# Reading a nanobody interface on an Actinoplanes HPt protein

An aspartate on a helix is the landmark of this site, with the nanobody's CDR2 side chains gathered around it. The target is an HPt domain-containing protein from Actinoplanes, possibly just one domain of it. All the complexes here are computer models, so every binding outcome is a prediction, not a measurement.

Target: MTADTSPPDIKAHLPEADAIVDALPWKLGDTDAERRRARGRVASLAHQVAGLLAVGWQVEEIRTALADSPTAADAPDPAAQEKRWRSALKQARHVKREAERPPWRPSD

Starting nanobody: QVQLVESGGGLVQAGDSLRLSCAASGRTSDLKAMAWFRQAPGKEREFVAAIRLRLERTYYADSVRGRFTISKDNAKNTVNLRMNSLKSEDTAIYYCAAQGEEFSGNPLKPENYDYWGQGTQVTVSS

Predicted structure:
């Protein structure tokens, strides 16, 4: 990823981000109120994914990170599911930053 | 395993409104998104509007934002496109498309749609 002085365009990436998070096994609930709250959590995670896309993450990297969450599908509700998927994305970002860190130098 | 049937096309005057409908039948419980695309003579097919069926998020091409509205009928597997303030450049064949359960892709891209209708002609005279 080359440096880019333009601000990230998160909104332009929302259609793709929505597709990614909508594929996840959300527990949407049975009532209109539960489904409305679940949609809010889906939308919130989609914004985080759009942010990763905007800074150059590939769709496959994001899908892999979300698939590596061992307990998110089993969480008791969409708020807990979102937290676990969000945590998986944060961990994947940390791992990626570590892999891109310059090699160790003798002067250190 | 999904059939899509468009209706509501026709000849209208510039400034008029028109409503297109797309009825889905078959294995529809797993559809992820539905969309409208259009193709004018001599042009490539272009995205018009889409809706993610479960999330209910809508998307519009810049050329139609504010004039067109996509919606779904919760009681039916039907998606509608309300087209207001029609212009001659809106003249095209309008196609309904749907993403099935096996792929949840960017709704703006025609290659991400598994099922397509046969299209309905919209002609806007000046």
């Amino acid at each position: 990823m080359t440096a880019d002085t333009s601000p990230p365009d998160i909104k332009a990436h929302l259609p793709e981000a929505d597709a990614i998070v909508d594929a996840l096994p959300w527990k949407l609930g049975d009532t209109d109120a539960e489904r409305r709250r679940a949609r809010g959590r889906v939308a919130s995670l989609a914004h985080q994914v759009a942010g990763l896309l905007a800074v150059g993450w590939q769709v496959e990297e994001i899908r892999t990170a979300l698939a590596d969450s061992p307990t998110a599908a089993d969480a008791p509700d969409p708020a807990a599911q979102e937290k676990r998927w969000r945590s998986a994305l944060k961990q994947a970002r940390h791992v990626k930053r570590e892999a891109e860190r310059p090699p160790w130098r003798p002067s250190d | 395993q999904v059939q899509l049937v468009e209706s509501g096309g026709g000849l209208v005057q510039a400034g008029d409104s028109l409503r297109l409908s797309c009825a889905a039948s078959g294995r529809t419980s797993d559809l992820k998104a539905m969309a409208w695309f259009r193709q004018a003579p001599g042009k490539e097919r272009e995205f018009v509007a889409a809706i993610r069926l479960r999330l209910e998020r809508t998307y519009y091409a810049d050329s139609v934002r504010g004039r067109f509205t996509i919606s779904k009928d919760n009681a039916k597997n039907t998606v509608n496109l309300r087209m207001n303030s029609l212009k001659s450049e809106d003249t095209a064949i309008y196609y309904c498309a749907a993403q099935g359960e096996e792929f949840s892709g960017n709704p703006l891209k025609p290659e991400n749609y598994d099922y397509w209708g046969q299209g309905t002609q919209v002609t806007v005279s000046s």

Numbering runs sequentially along each chain, with no antibody scheme. That aspartate is target D18, flanked by P15, A19 and D22, with L28, R39 and V42 nearby. Changes are always in the binder, and each variant is built on and compared with the current lead, initially the starting nanobody.

## Around D18 and the adjoining CDR3

The first variant has R to K at position 57 and G to I at position 105. R57 packs and forms a salt bridge with target D18, while G105 grazes target A19. The predicted direction for binding is downward. K57 keeps only the salt bridge, and I105 adds no real contact. The pose shifts, bringing binder F103 against target A23 but breaking binder S104's hydrogen bond to the A19 backbone. Either change could be responsible.

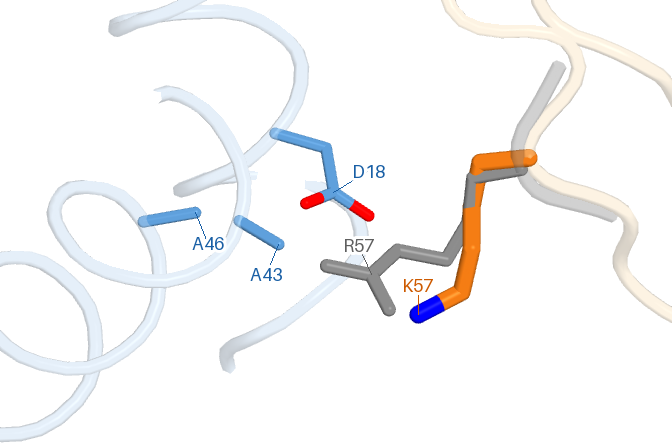
R to K at position 57 near target D18, A43 and A46, with the old side chain gray, the new one orange and target residues blue. Each close-up shows one of several predicted models, with close polar atoms joined by dashes; the text follows the consensus of the predictions, so the two can differ.

Next come Y to D at position 59 and L to I at position 108. Both old residues rest on target P15, and Y59 also packs against and hydrogen-bonds to target D18. There is reason to expect much weaker binding. No reliable pose emerges. Putting a carboxylate beside D18 is a plausible cause, though the changes aren't separated.

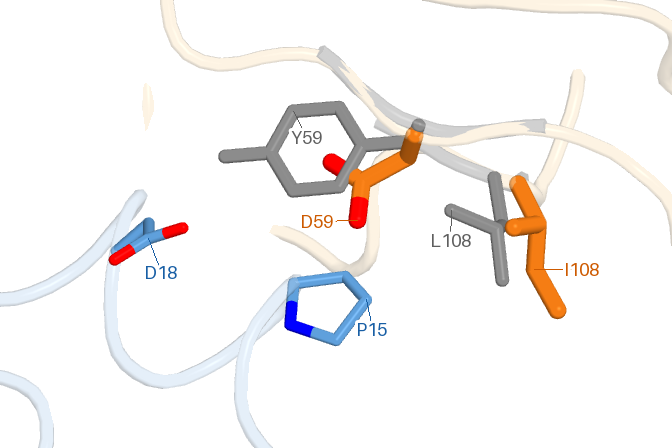
Y to D at position 59 and L to I at position 108, overlaid on the earlier pose with target P15 and D18.

Another variant pairs L to V at position 55 with Y to H at position 59. L55 touches target D18 and V42, and Y59 spans target P15 and D18. Binding-wise, it is predicted to be badly impaired. The model cannot place it confidently; perhaps the smaller side chains cover too little surface.

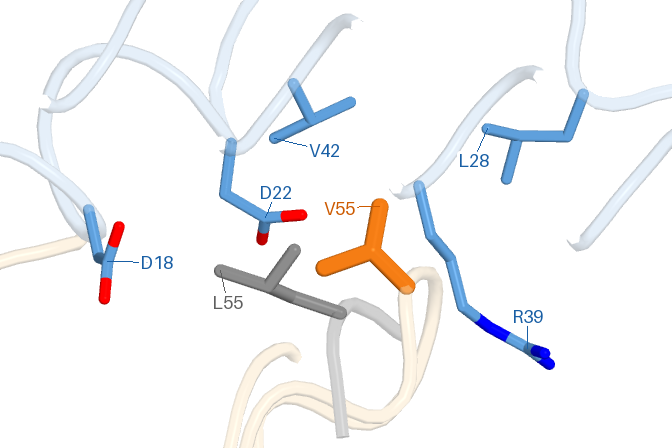
L to V at position 55 among target D18, D22, L28, R39 and V42.

G to N at position 105 replaces the glycine that brushes target A19. With it in place, predicted binding falls. N105 still only brushes A19. Binder R52 gains a hydrogen bond to the target P15 backbone but loses its D22 salt bridge, binder E56 stops packing on target R39, and S104's bond to A19 goes. The loop may need glycine's small size or backbone freedom.

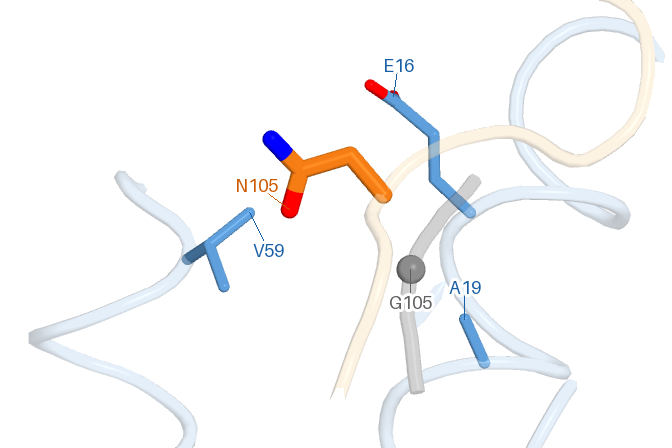
G to N at position 105 near target E16, A19 and V59.

## The R39 and V42 side

Now take L to I at position 55 and P to E at position 110. L55 lies against target D18 and V42, while P110 has no stable target contact. The modelled binder holds the target more firmly. I55 packs against target D22, R39 and V42, and E110 stays out of steady contact. Isoleucine's branching may fit better, though an indirect effect of E110 remains possible. Both changes enter the current lead.

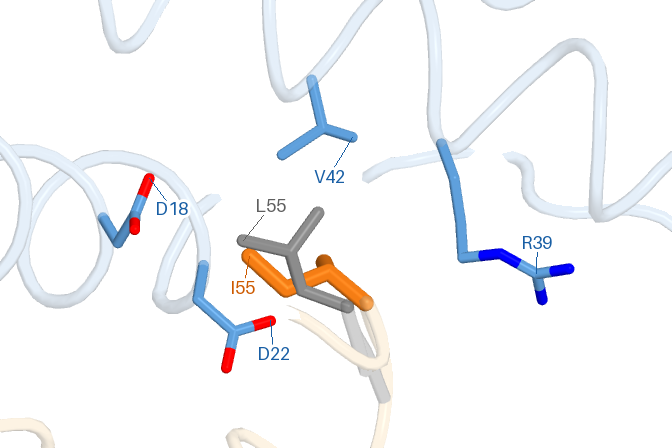
L to I at position 55 with target D18, D22, R39 and V42.

E to L at position 56 comes with G to I at position 105. E56 packs and pairs its charge with target R39; G105 skims target A19. Predicted binding heads sharply downward. L56 keeps the packing but cannot form the salt bridge, and I105 still only skims A19. Binder S104 and N106 lose their contacts with target A19 and P15, respectively. Lost charge pairing and a disturbed CDR3 may both contribute.

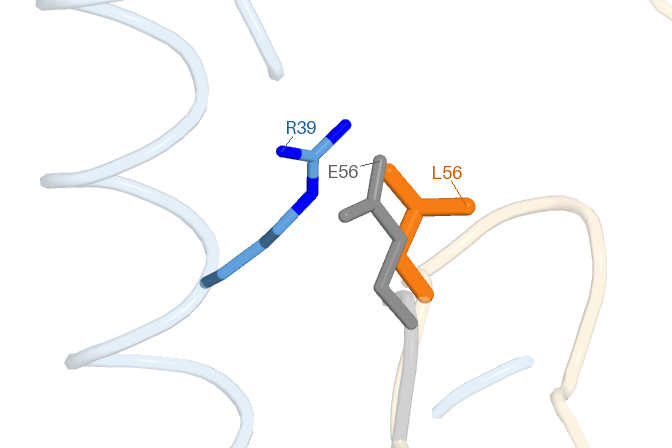
E to L at position 56 beside target R39.

## D22 and its neighbors

Here the changes are K to R at position 32 and R to N at position 52. K32 hardly reaches target D22, whereas R52 forms a salt bridge with it and packs along target D18, A19 and D22. Expect weaker binding. R32 picks up a salt bridge and a hydrogen bond to the D22 backbone, but N52 makes only glancing contact. Replacing the charge apparently doesn't replace R52's packing.

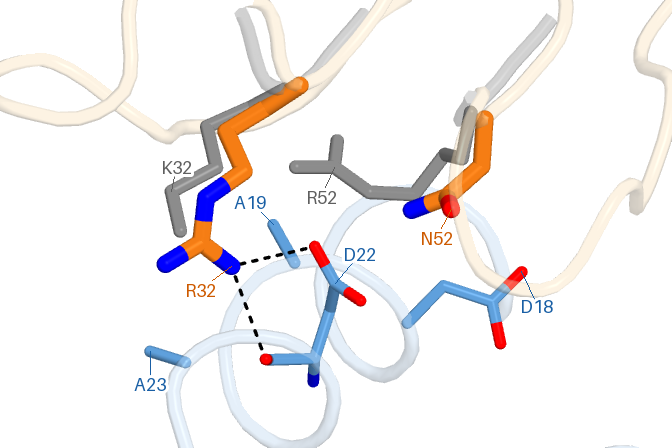
R to N at position 52 and K to R at position 32, with target D18, A19, D22 and A23.

Y to Q at position 59 is combined with S to L at position 104. Y59 covers target P15 and D18, and S104 hydrogen-bonds to the target A19 backbone. In predicted binding, this variant is severely impaired. Q59 keeps P15 and the D18 hydrogen bond but loses the D18 packing. L104 lies against target A19 and A23, and its backbone bonds to target R63. Binder R54 and I55 gain contacts toward target W26, L28 and R39, but R54 loses its bonds to D22 and R52 its packing on D18. The new contacts seem a poor trade for those aspartates.

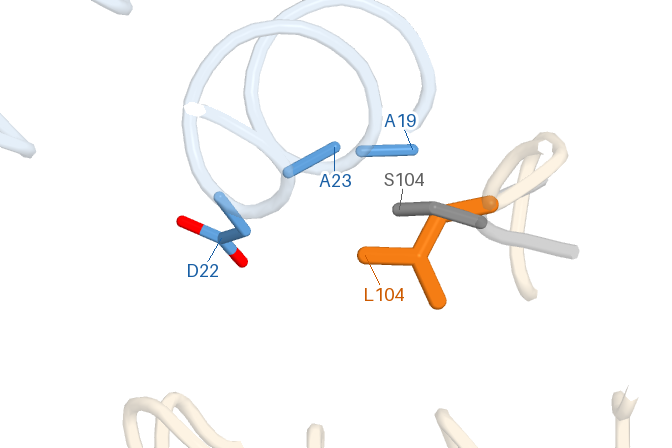
S to L at position 104 near target A19, D22 and A23.

R to K at position 54 alters a residue that hydrogen-bonds to the target D22 and L24 backbones, forms a salt bridge with D22 and touches target L28. With lysine in place, computed binding drops. K54 keeps everything except the L24 bond, and binder S104 gains packing on target A23. Arginine's broad guanidinium group probably bridges both backbone sites in a way lysine's amine cannot.

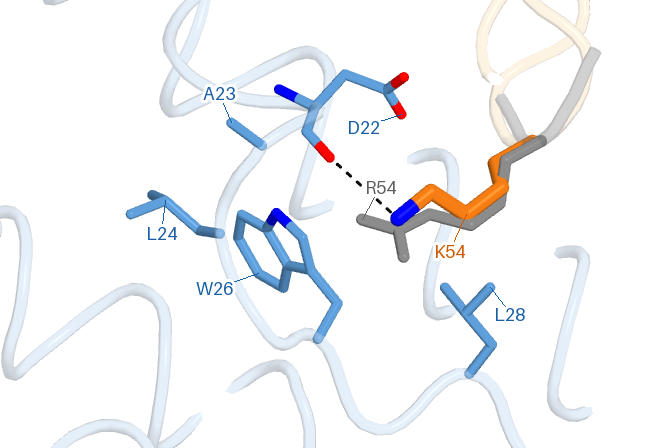
R to K at position 54 with target D22, A23, L24, W26 and L28.

Consider R to Y at position 52 with Y to F at position 59. R52 pairs with target D22, and Y59 hydrogen-bonds to target D18. The binder is predicted to hold on far less firmly. Its placement is uncertain, but the changes remove both a positive charge and a hydroxyl, which likely leaves the aspartates poorly served.

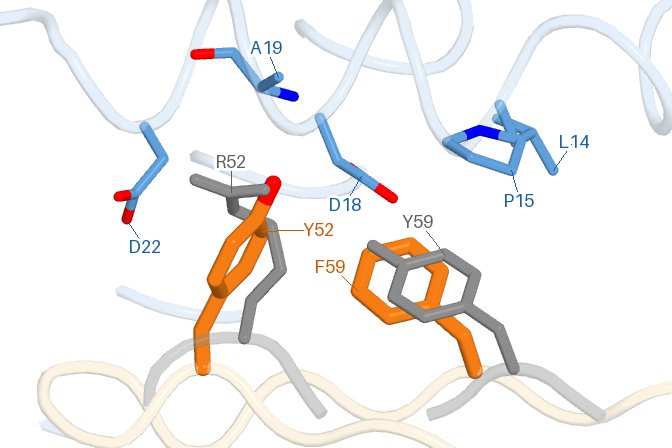
R to Y at position 52 and Y to F at position 59 near target P15, D18, A19 and D22.

## CDR2 between D18 and R39

E to Q at position 56 and R to W at position 57 replace the salt-bridge partners of target R39 and D18, respectively. The predicted direction is steeply downward. No dependable pose results. The lost charges or tryptophan's bulk could be at fault.

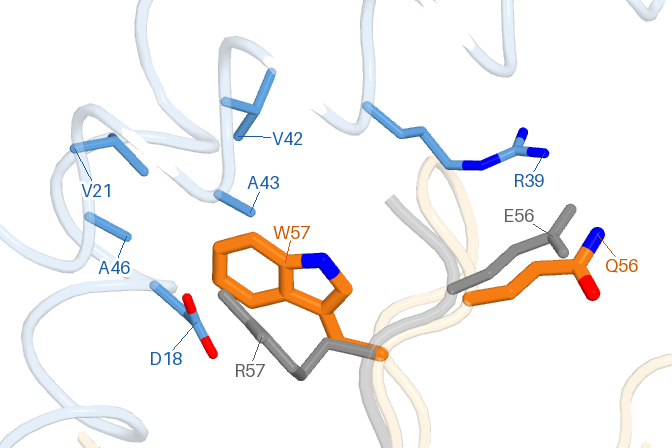
E to Q at position 56 and R to W at position 57, overlaid on the earlier pose with target D18, R39, V42 and A43.

I to L at position 55 accompanies E to G at position 56. I55 touches target D22, R39 and V42, and E56 pairs with R39. There is reason to expect far weaker binding. L55 meets target L28 and V42 and bonds to R39 through its backbone, while G56 has no lasting contact. Binder R52 loses its D18 packing, R54 its D22 salt bridge and S104 its A19 bond. Leucine was workable at the start, so I suspect the missing glutamate matters more.

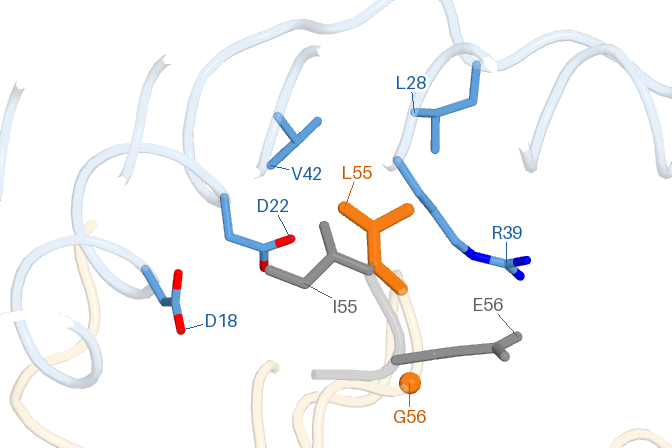
I to L at position 55 and E to G at position 56 with target D18, D22, L28, R39 and V42.

R to N at position 57 and Y to Q at position 59 both replace residues that pack against and bond to target D18. Binding-wise, the prediction is heavily impaired. There is no trustworthy pose, perhaps because these smaller amides leave D18's surroundings uncovered.

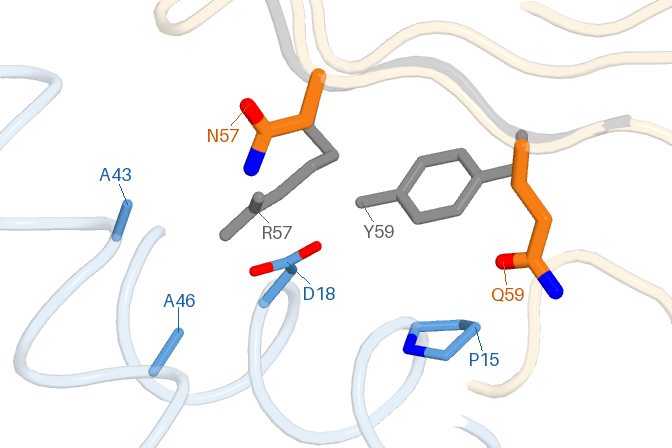
R to N at position 57 and Y to Q at position 59, overlaid on the earlier pose with target P15, D18, A43 and A46.

R to F at position 57, on its own, also replaces the arginine paired with target D18. With it in place, predicted binding rises. F57 packs against target D18, R39, V42 and A43, although binder E56 loses its R39 packing and S104 its A19 bond. Covering this partly hydrophobic patch seems worth more than the salt bridge. F57 joins the current lead.

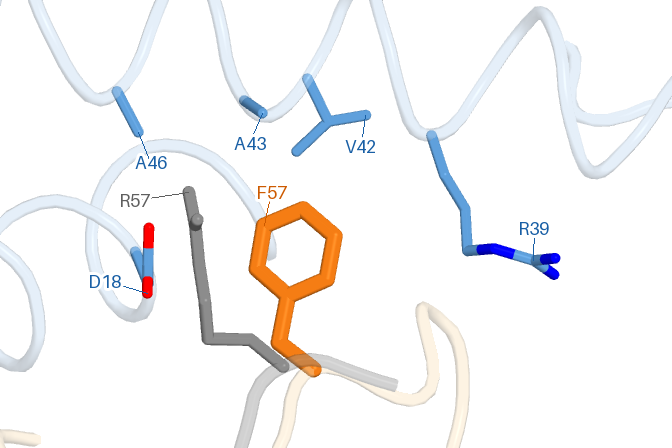
R to F at position 57 with target D18, R39, V42, A43 and A46.

## The flanks at P15 and L28

P to L at position 107 swaps a proline that rests on target P15. The binder is expected to hold the target much less firmly. The model finds no convincing pose, possibly because leucine is too long for this spot.

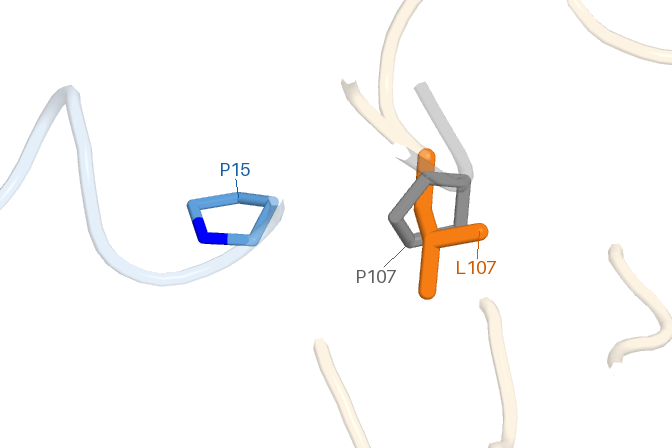
P to L at position 107 beside target P15.

R to W at position 54 replaces the arginine linking target D22, L24 and L28. Predicted binding goes far downward. W54 hydrogen-bonds to D22, packs against target D22, W26, L28 and V42, and bonds to R39 through its backbone. However, the salt bridge and both original backbone bonds disappear, and binder F57 loses R39. Extra packing apparently cannot replace that polar network.

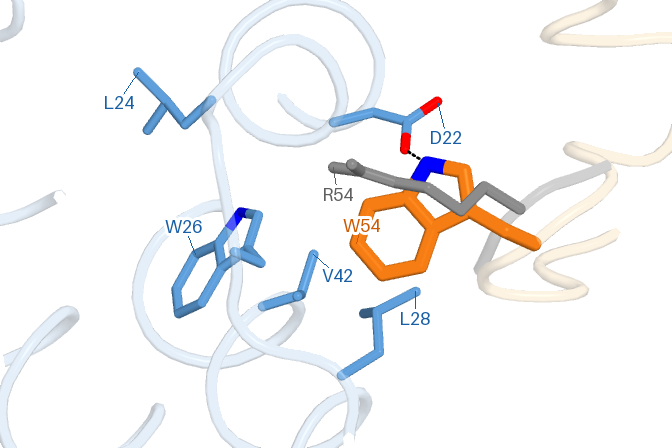
R to W at position 54 with target D22, L24, W26, L28 and V42.

F to R at position 57 comes with N to D at position 106. F57 covers target D18, R39, V42 and A43, and N106 touches target P15 and E16. Much weaker binding is expected. R57 regains the D18 salt bridge but gives up the wider patch, and D106 scarcely reaches P15. The reversal likely explains part of this, and repulsion from E16 may add to it.

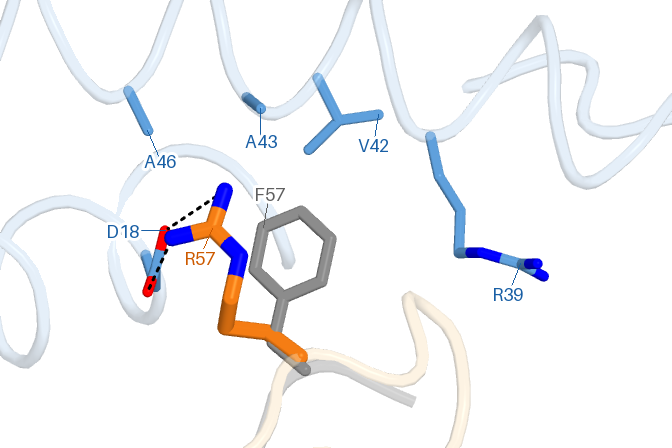
F to R at position 57 with target D18, R39, V42, A43 and A46.

D to S at position 30 is paired with P to V at position 107. D30 has no steady target contact, and P107 lies against target P15. Binding-wise, this variant is predicted to be improved. S30 makes no steady contact either, and V107 only grazes P15, so the contacts don't explain the gain. Valine may fit where leucine doesn't, or losing a negative charge may help near an acidic site. Both changes are kept.

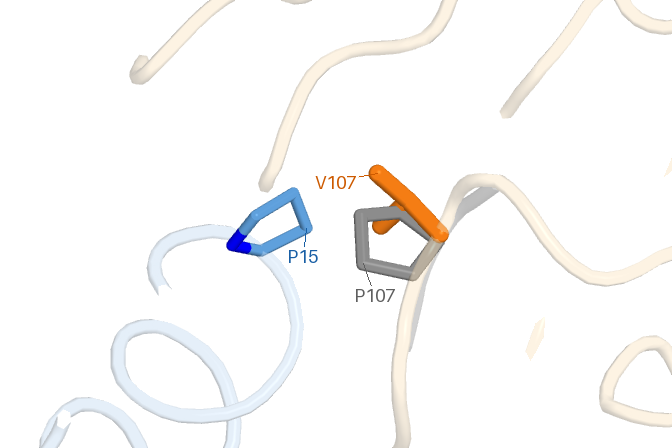
P to V at position 107 beside target P15.

## The whole interface

That variant is the best overall, with a confidently modelled interface and far better predicted binding than the start. It carries S30, I55, F57, V107 and E110.

Final nanobody: QVQLVESGGGLVQAGDSLRLSCAASGRTSSLKAMAWFRQAPGKEREFVAAIRLRIEFTYYADSVRGRFTISKDNAKNTVNLRMNSLKSEDTAIYYCAAQGEEFSGNVLKEENYDYWGQGTQVTVSS

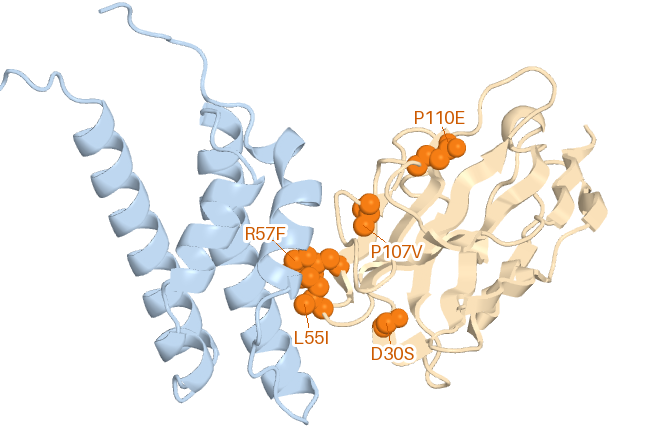
The final complex, with the target pale blue, the binder pale orange and side chains that differ from the start as orange spheres.

The predictions favor an interface carried mainly by CDR2. Target D22 wants arginines at binder positions 52 and 54, the latter also reaching the L24 backbone. The surface around target V42 suits phenylalanine at 57 and probably isoleucine at 55. Tyrosine at 59 supplies both a ring against target P15 and a hydrogen bond to D18. Every variant replacing Y59 or E56 fares much worse, though always alongside another change, so both are best kept.

In CDR3, the predictions favor N106 and L108 against target P15, glycine at 105 and a compact residue at 107. They argue against lysine or tryptophan at 54, leucine at 107 and, more tentatively, new acidic side chains facing target E16 or D18.